Student: The target is the ribonuclease P protein component from Bacteria candidate phyla.

Target sequence: MLPKEKRLKRQREFIQVYRKGKVCRIDPLTVHALPASDLKVAFVVPKSVGKAVVRNRLKRRLSEAVRLNQDLFQNHHLIFRIEKDALPEKFSQLEELIRKVARGIYDQGPDPHN

Starting binder sequence: GLSEEERRLEEEDRAFKEWLKKHGPEEAVEFVDQLDKALQDDDGEGPEIDIEEFDEFTEEHFDKYEEENQ

Structure prediction before any mutation:
């Protein structure tokens, strides 16, 4: 579990990431990312994906992968949307997925410095 | 006391809600209260937010707020 200070807890924070963040889409994830001075995240699963047990399991698996790989997402506020019940079953494959997301977020900047 | 960033965020949240009370329907204020509660009640596994409703809310109210209060 990420600590409270690393979660999007304010309406404006959540709304700004959703509306102004850059969008990286790597199936089954849609990730909104907004540059910031710290790391804050939220995990969301639409109700159409499944029942609460399924949605909570998806959120739990993704949040664990992100928590263990926080360095990939430093200095961003992010919303991770899990659009369908299709996260990789192996944790290493889930880690590979979020590495692709991180690369996508980094590469979408208007002025990449490297 | 609150940090400078937390104080600023709290002021911004209050400003948007006050704007909604003056310019939007009562349902919009209720949605913002529900959003605040969902975000505060998040136990680390993510808030329970209706994304379709949230999408509609931001289009109708937040985008308009931003236009008028740049």
């Amino acid at each position: 579990m990420l600590p409270k200070e690393k979660r999007l807890k304010r309406q404006r924070e959540f709304i700004q990431v959703y509306r102004k963040g850059k969008v990286c889409r790597i199936d089954p994830l849609t990730v909104h990312a907004l540059p910031a001075s710290d790391l804050k995240v939220a995990f969301v699963v639409p109700k159409s994906v499944g029942k609460a047990v399924v949605r909570n399991r998806l959120k739990r698996r993704l949040s664990e992968a992100v928590r263990l790989n926080q360095d990939l997402f430093q200095n961003h506020h992010l919303i991770f949307r899990i659009e369908k019940d299709a996260l990789p079953e192996k944790f290493s494959q889930l880690e590979e997925l979020i590495r692709k997301v991180a690369r996508g977020i980094y590469d979408q900047g208007p002025d990449p410095h490297n | 006391g609150l940090s400078e960033e937390e104080r600023r965020l709290e002021e911004e949240d209050r400003a948007f809600k006050e704007w909604l009370k003056k310019h939007g329907p009562e349902e919009a204020v209720e949605f913002v209260d529900q959003l605040d509660k969902a975000l505060q009640d998040d136990d680390g596994e993510g808030p329970e937010i209706d994304i379709e409703e949230f999408d509609e809310f931001t289009e109708e109210h937040f985008d308009k707020y931003e236009e008028e209060n740049q």

All structures and binding effects discussed here are computed, not measured.

The first binder mutant is Leu9Lys + Glu48Tyr. Leu9 rests against target Glu13, and Glu48 forms salt bridges with target Arg55 and Lys59. What happens?

Tutor: Predicted binding is reduced, and the mutant has no reliable placement on the target. Losing the salt bridges is a plausible cause, but either substitution could be responsible. The starting design remains the baseline.

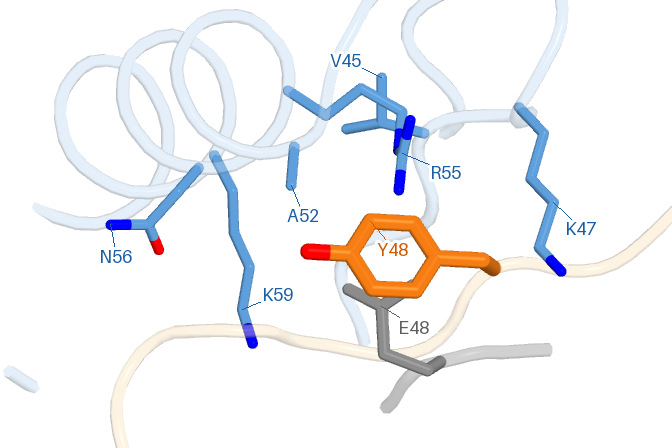
Glu48Tyr near target Arg55 and Lys59, with the old side chain gray, the new one orange and target residues blue. These views use one predicted model apiece and draw its polar contacts as dashes; a bond that most other predictions lack is treated as absent in the text.

Student: What about Leu39Tyr + Glu66Ser? Leu39, in helix 2, contacts target Lys9, Arg10 and Phe14, while Glu66, in helix 3, pairs with target Arg12 and Lys20.

Tutor: It underperforms in silico and is dropped. Its position is uncertain, so I can only suggest that tyrosine crowds the leucine's site or that serine gives up useful charge pairing.

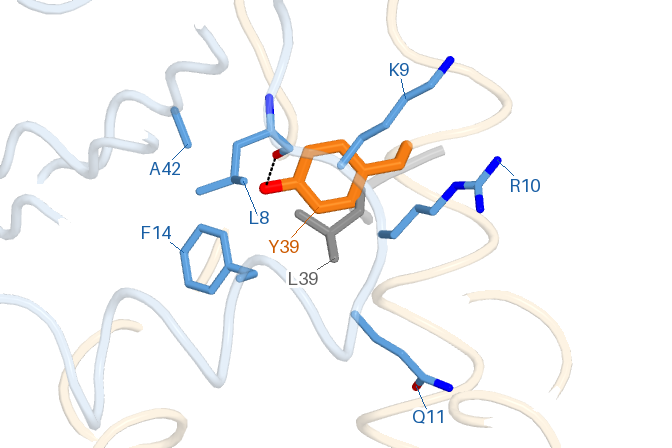
Leu39Tyr among target Lys9, Arg10, Gln11 and Phe14.

Student: Asp36, in helix 2, only grazes target Gln11. How does Asp36Ser do?

Tutor: Predicted binding is essentially unchanged. Serine hydrogen-bonds to that glutamine, but such a bond may merely replace one with water. The baseline stays.

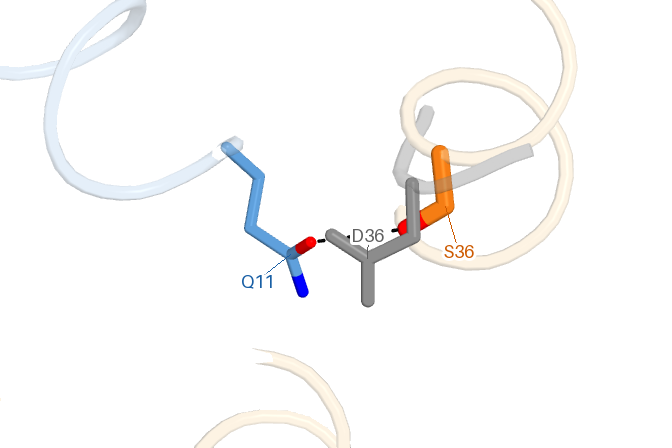
Asp36Ser beside target Gln11.

Student: Loop residue Asp42 has a backbone hydrogen bond to target Arg7. What does Asp42Tyr do?

Tutor: Computed binding goes up, and Tyr42 joins the baseline. The tyrosine lies against target Arg7, while binder Glu45 gains contact with target Lys59 and a hydrogen bond to target Ser63. A longer side chain may help seat the loop.

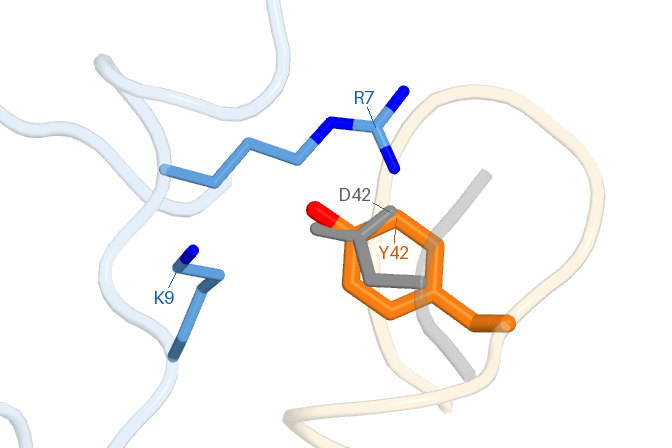
Asp42Tyr with target Arg7 and Lys9.

Student: Next is Glu48Asn + Phe57Leu. Glu48, on the binder's strand, pairs with target Arg55 and Lys59, and Phe57, in helix 3, brushes target Ile15.

Tutor: This mutant is predicted to bind more weakly and is set aside. No dependable arrangement emerges. Neutral asparagine cannot keep the salt bridges, though the smaller residue at 57 could also matter.

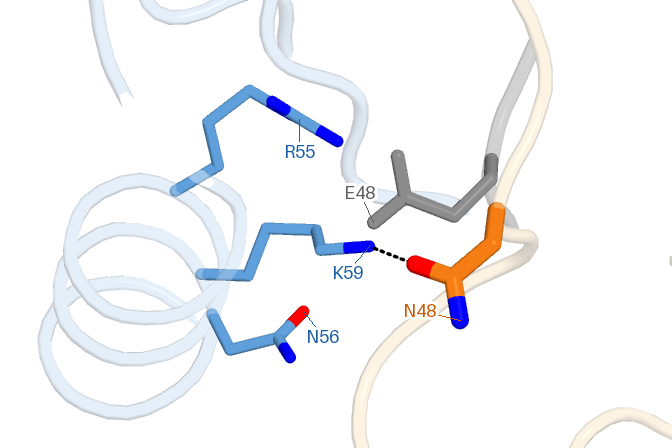
Glu48Asn near target Arg55, Asn56 and Lys59.

Student: And Phe54Ala + Phe57Tyr? Phe54, also in helix 3, sits against target Phe14, Ile15 and Tyr18, while Phe57 hardly reaches that isoleucine.

Tutor: Computed binding falls sharply, leaving no trustworthy pose, so the baseline holds. Stripping a large ring from a hydrophobic patch is the likeliest cause, although the substitutions are not separated.

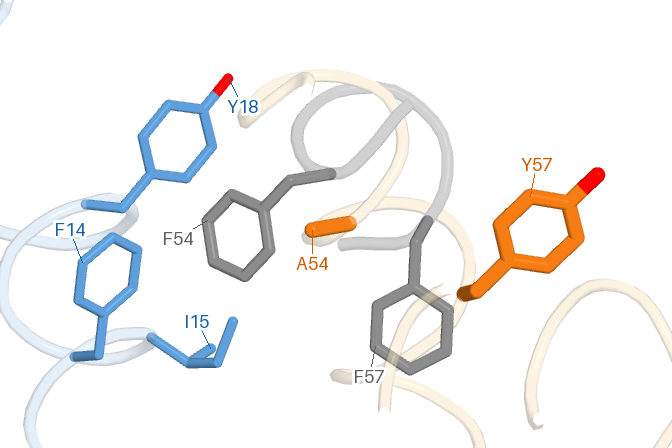
Phe54Ala + Phe57Tyr with target Phe14, Ile15 and Tyr18.

Student: One turn along, Thr58 touches target Ile15 and Arg19. What comes of Thr58Leu?

Tutor: It performs about like the baseline in silico and is not adopted. Leucine adds contact with target Tyr18, but binder Glu45 loses its contacts with target Met1 and Ser63, so gain and loss may cancel.

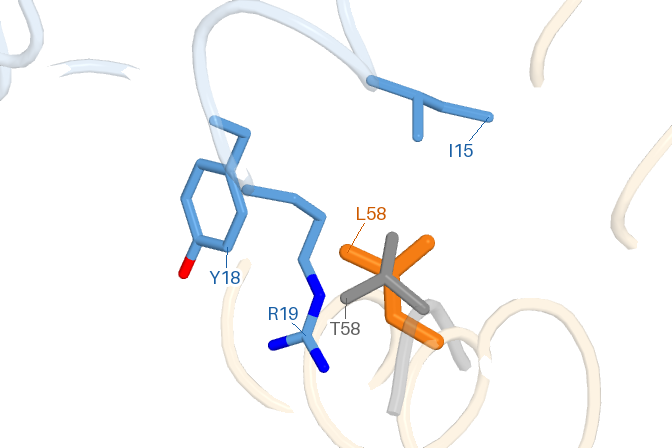
Thr58Leu beside target Ile15, Tyr18 and Arg19.

Student: Consider Glu45Asp + Phe62Tyr. Glu45, in the loop, contacts target Met1, Lys59, Arg60 and Ser63. Phe62, in helix 3, touches target Ile15.

Tutor: The pair is predicted to stabilize the complex, and both are carried forward. Asp45 keeps the charge and all those partners but the methionine, while Tyr62 adds target Arg19. Binder Phe16 gains contact with target Arg12, and binder Val32 and Asp36 with target Gln11, though binder Asp13 loses a hydrogen bond. The benefit may come from either substitution or from this wider adjustment.

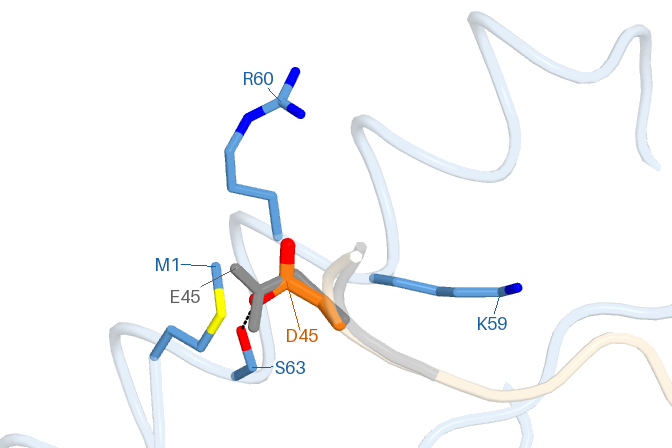
Glu45Asp among target Met1, Lys59, Arg60 and Ser63.

Student: Asp55, in helix 3, touches and hydrogen-bonds to target Tyr18. How does Asp55Lys fare?

Tutor: Predicted binding is greatly reduced, so Asp55 stays. Lysine still touches the tyrosine, but the hydrogen bond disappears, as do the contacts just gained by binder Phe16, Val32 and Asp36. A positive charge probably also suits this basic surface poorly.

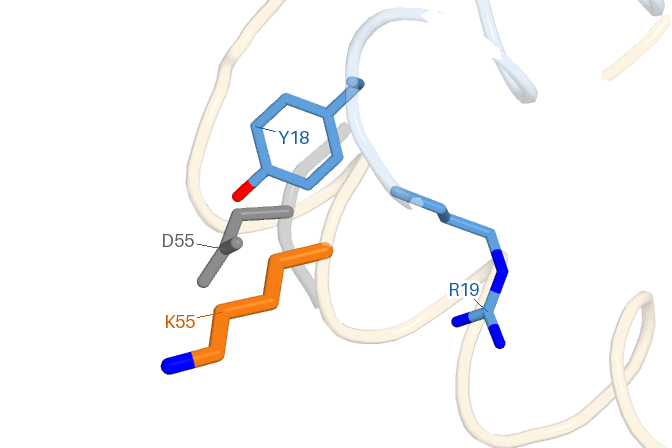
Asp55Lys near target Tyr18 and Arg19.

Student: What about Pro47Ile + Thr58Leu? Pro47, on the strand, has a backbone hydrogen bond to target Lys59, and Thr58 still touches target Ile15 and Arg19.

Tutor: This mutant outperforms the baseline in silico and replaces it. Ile47 nestles against target Phe14 and Val44, and its backbone pairs with that of target Phe43 and Val45. Leu58 again adds target Tyr18. Since Thr58Leu alone makes little difference on an earlier baseline, Ile47 probably drives the gain. Unlike proline, it has a backbone NH for strand pairing.

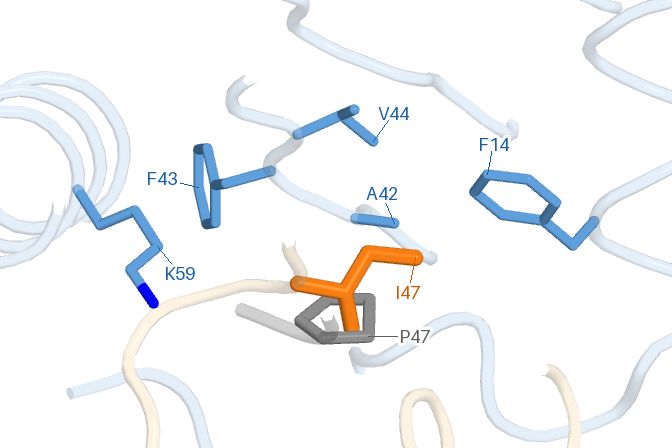
Pro47Ile with target Phe14, Phe43, Val44 and Lys59.

Student: Then comes Glu6Asp + Gly44Ser. Glu6, in helix 1, has no lasting target contact, and loop residue Gly44 just skims target Arg7.

Tutor: It is predicted to bind more tightly and becomes the baseline. Asp6 forms salt bridges with target Lys9 and Arg10, Ser44 makes a backbone hydrogen bond to target Arg7, and binder Tyr42 gains target Lys9. Better charge pairing and a steadier loop could both contribute.

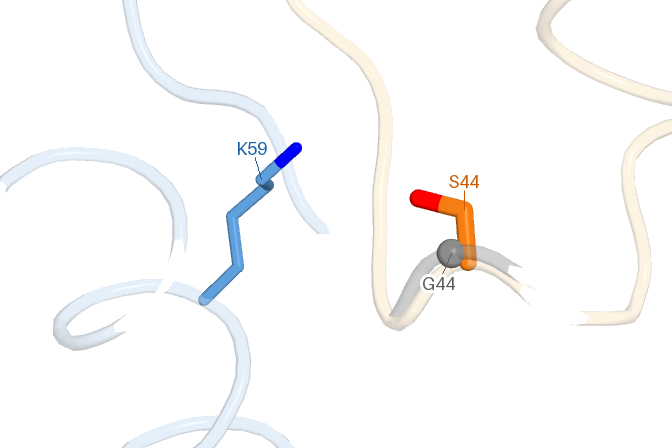
Gly44Ser near target Lys59.

Student: Tyr42 now touches target Lys4, Arg7 and Lys9, with a backbone hydrogen bond to that arginine. What does Tyr42Glu do?

Tutor: Computed binding stays about level, and Tyr42 is retained. Glutamate keeps the backbone bond and the contact with target Lys4, but the other packing goes, along with binder Ser44's hydrogen bond. Attraction to this basic patch may compensate, so a ring seems dispensable.

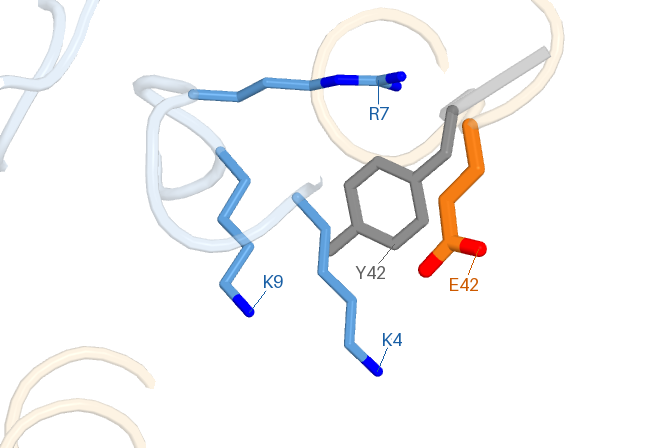
Tyr42Glu among target Lys4, Arg7 and Lys9.

Student: And Asp36Asn + Ile49Leu? Asp36 currently has no steady partner. Ile49, on the strand, touches target Val44 and pairs backbones with target Lys47.

Tutor: There is no clear change in predicted binding, so neither is kept. Asn36 hydrogen-bonds to the backbone of target Gln11, and Leu49 adds target Phe14 and a backbone bond to target Val45. Binder Glu48 loses its packing against target Lys59. Added contacts need not mean a net gain.

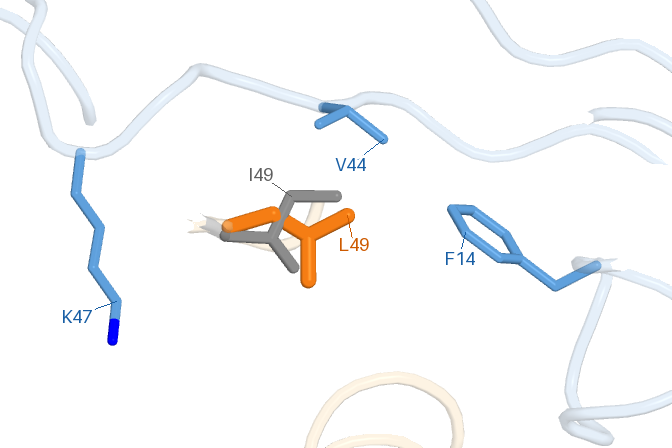
Ile49Leu with target Phe14, Val44 and Lys47.

Student: Ile49Leu + Glu67Ala changes that same strand residue, along with a helix 3 glutamate that has no regular target contact. What is the result?

Tutor: It roughly matches the baseline in silico and is also left behind. Leu49 makes the same contacts as before, suggesting that either hydrophobic isomer serves here.

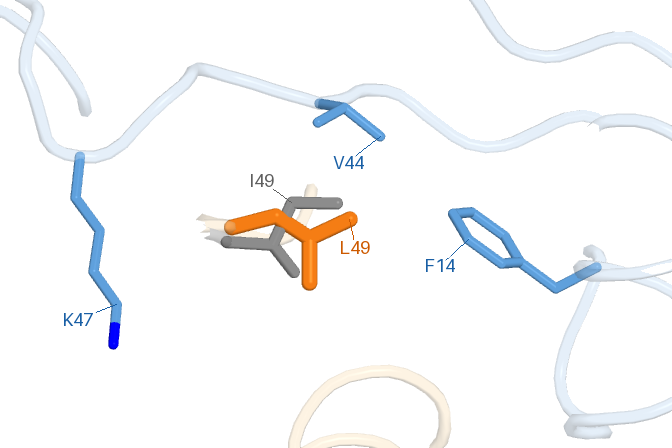
Ile49Leu beside target Phe14, Val44 and Lys47.

Student: How about Gly46Asp + Glu66Ser? Loop residue Gly46 lightly touches target Phe43 and Lys59, and Glu66 pairs with target Arg12.

Tutor: It is predicted to destabilize the complex severely and is discarded, with no convincing placement. The loop may need glycine's flexibility. Both mutants containing Glu66Ser lose ground, which also casts suspicion on the lost salt bridge, but neither isolates it.

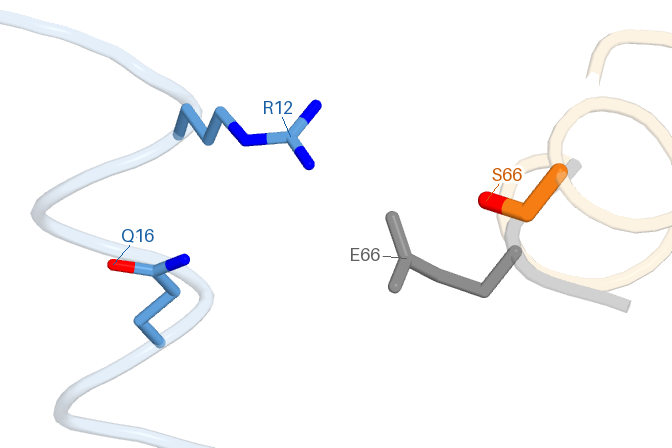
Glu66Ser near target Arg12 and Gln16.

Student: Next is Ile51Ala + Glu59Met, both in helix 3. Ile51 lies against target Pro46 and Arg81, while Glu59 scarcely meets target Arg19.

Tutor: Computed binding drops steeply, and the baseline stands. Ala51 only grazes target Tyr18, and Met59 finds no stable partner. The loop's contacts shift too, with binder Tyr42 losing target Lys4 and Lys9. Isoleucine's bulk may help hold this region in place.

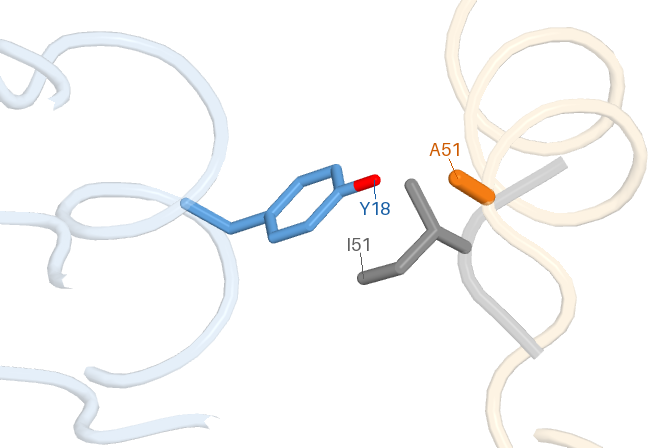
Ile51Ala near target Tyr18, with the old binder laid onto the new pose.

Student: What of Leu35Ile + Asp45Lys? Leu35, in helix 2, touches target Gln11. Asp45 lies against target Lys59 and Arg60 and hydrogen-bonds to target Ser63.

Tutor: It underperforms badly in silico and is not kept. Its contacts cannot be read reliably. Repulsion between lysine and the basic target residues is a reasonable inference, though beta-branched isoleucine might also disturb the helix.

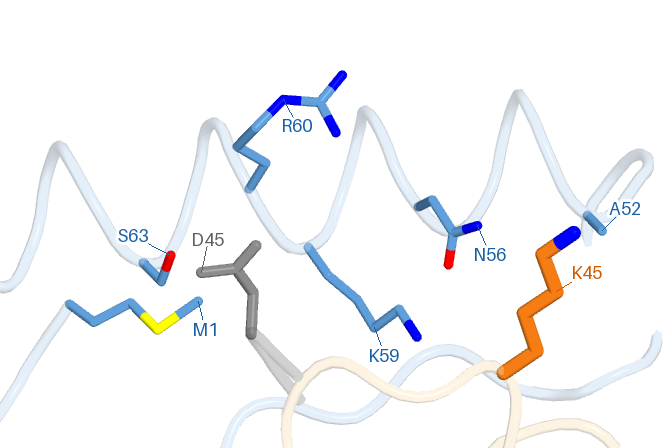
Asp45Lys near target Lys59, Arg60 and Ser63, with the mutant laid onto the earlier design's pose.

Student: And Leu58Ile + Tyr62Glu? Leu58 contacts target Ile15, Tyr18 and Arg19, while Tyr62 touches target Ile15 and hydrogen-bonds to target Gln16.

Tutor: Predicted binding is about the same, so the baseline remains. Glu62 keeps both partners and adds target Arg19 and a salt bridge to target Arg12. However, Ile58 loses target Tyr18, and binder Asp6 loses its bridge to target Arg10. It looks like an even trade.

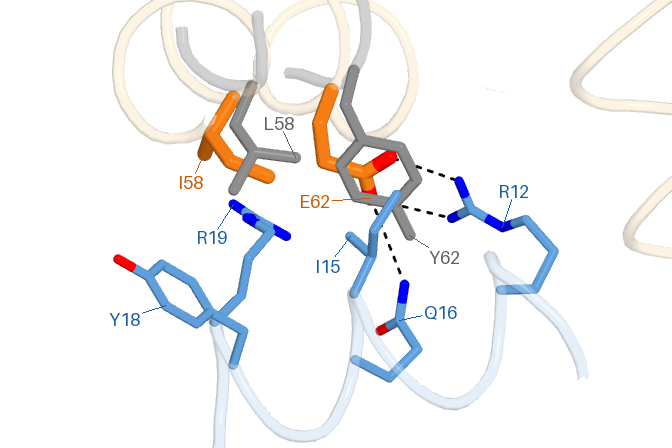
Leu58Ile + Tyr62Glu with target Arg12, Ile15, Gln16, Tyr18 and Arg19.

Student: In helix 1, Asp6 pairs with target Lys9 and Arg10, and Leu9 rests on target Arg10 and Glu13. What does Asp6Ile + Leu9Arg do?

Tutor: It is predicted to bind far more weakly. Ile6 has no steady target contact, and although Arg9 pairs with target Glu13, it also comes close to target Lys40. Lost salt bridges and added repulsion probably combine.

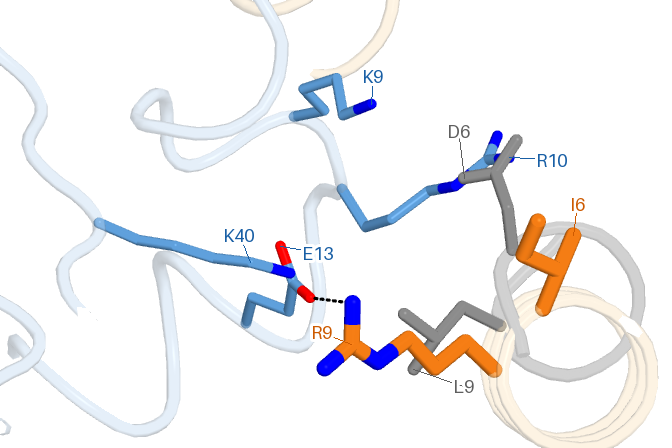
Asp6Ile + Leu9Arg among target Lys9, Arg10, Glu13 and Lys40.

Student: Which design comes out best overall?

Tutor: The one carrying Glu6Asp + Asp42Tyr + Gly44Ser + Glu45Asp + Pro47Ile + Thr58Leu + Phe62Tyr. It far outperforms the start in silico, and its interface is predicted with confidence.

Final binder sequence: GLSEEDRRLEEEDRAFKEWLKKHGPEEAVEFVDQLDKALQDYDSDGIEIDIEEFDEFLEEHYDKYEEENQ

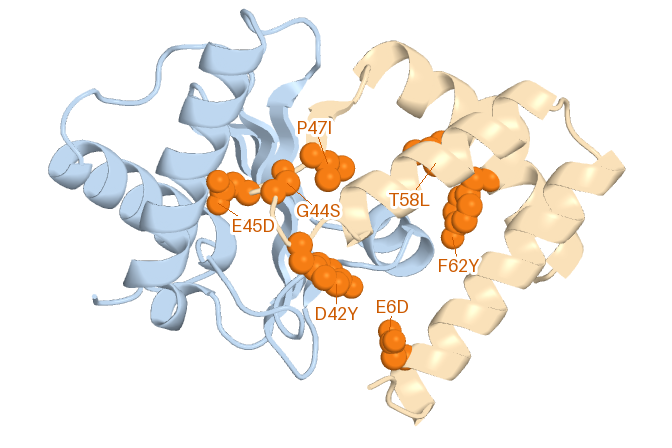
The whole final complex, with the target pale blue, the binder pale orange and side chains that differ from the start as orange spheres.

Student: So what does this target want from a binder?

Tutor: The predictions favor a hydrophobic center with a paired strand. Binder Phe54 and Leu58 cover the patch formed by target Phe14, Ile15 and Tyr18, with binder Leu39 alongside. Binder Ile47 and Ile49 bond to the target's backbone and cover target Val44, while binder Ile51 meets target Pro46 and Arg81. Position 47 seems to prefer a hydrophobic residue with a free backbone NH.

Around that center they favor acids: binder Asp6 by target Lys9 and Arg10, binder Asp45 and Glu48 by target Arg55, Lys59 and Arg60, binder Asp55 by target Tyr18, and binder Asp63 and Glu66 by target Arg19 and Arg12, respectively. There is latitude at binder positions 42 and 62, where tyrosine or glutamate serves, and at 49 and 58, which accept leucine or isoleucine.

They argue against adding positive charge at binder positions 9, 45 and 55, removing the acids at 6, 48 and 66, or cutting 51 and 54 down to alanine. Of these warnings, only the one at 55 rests on a lone substitution, so the others are less certain.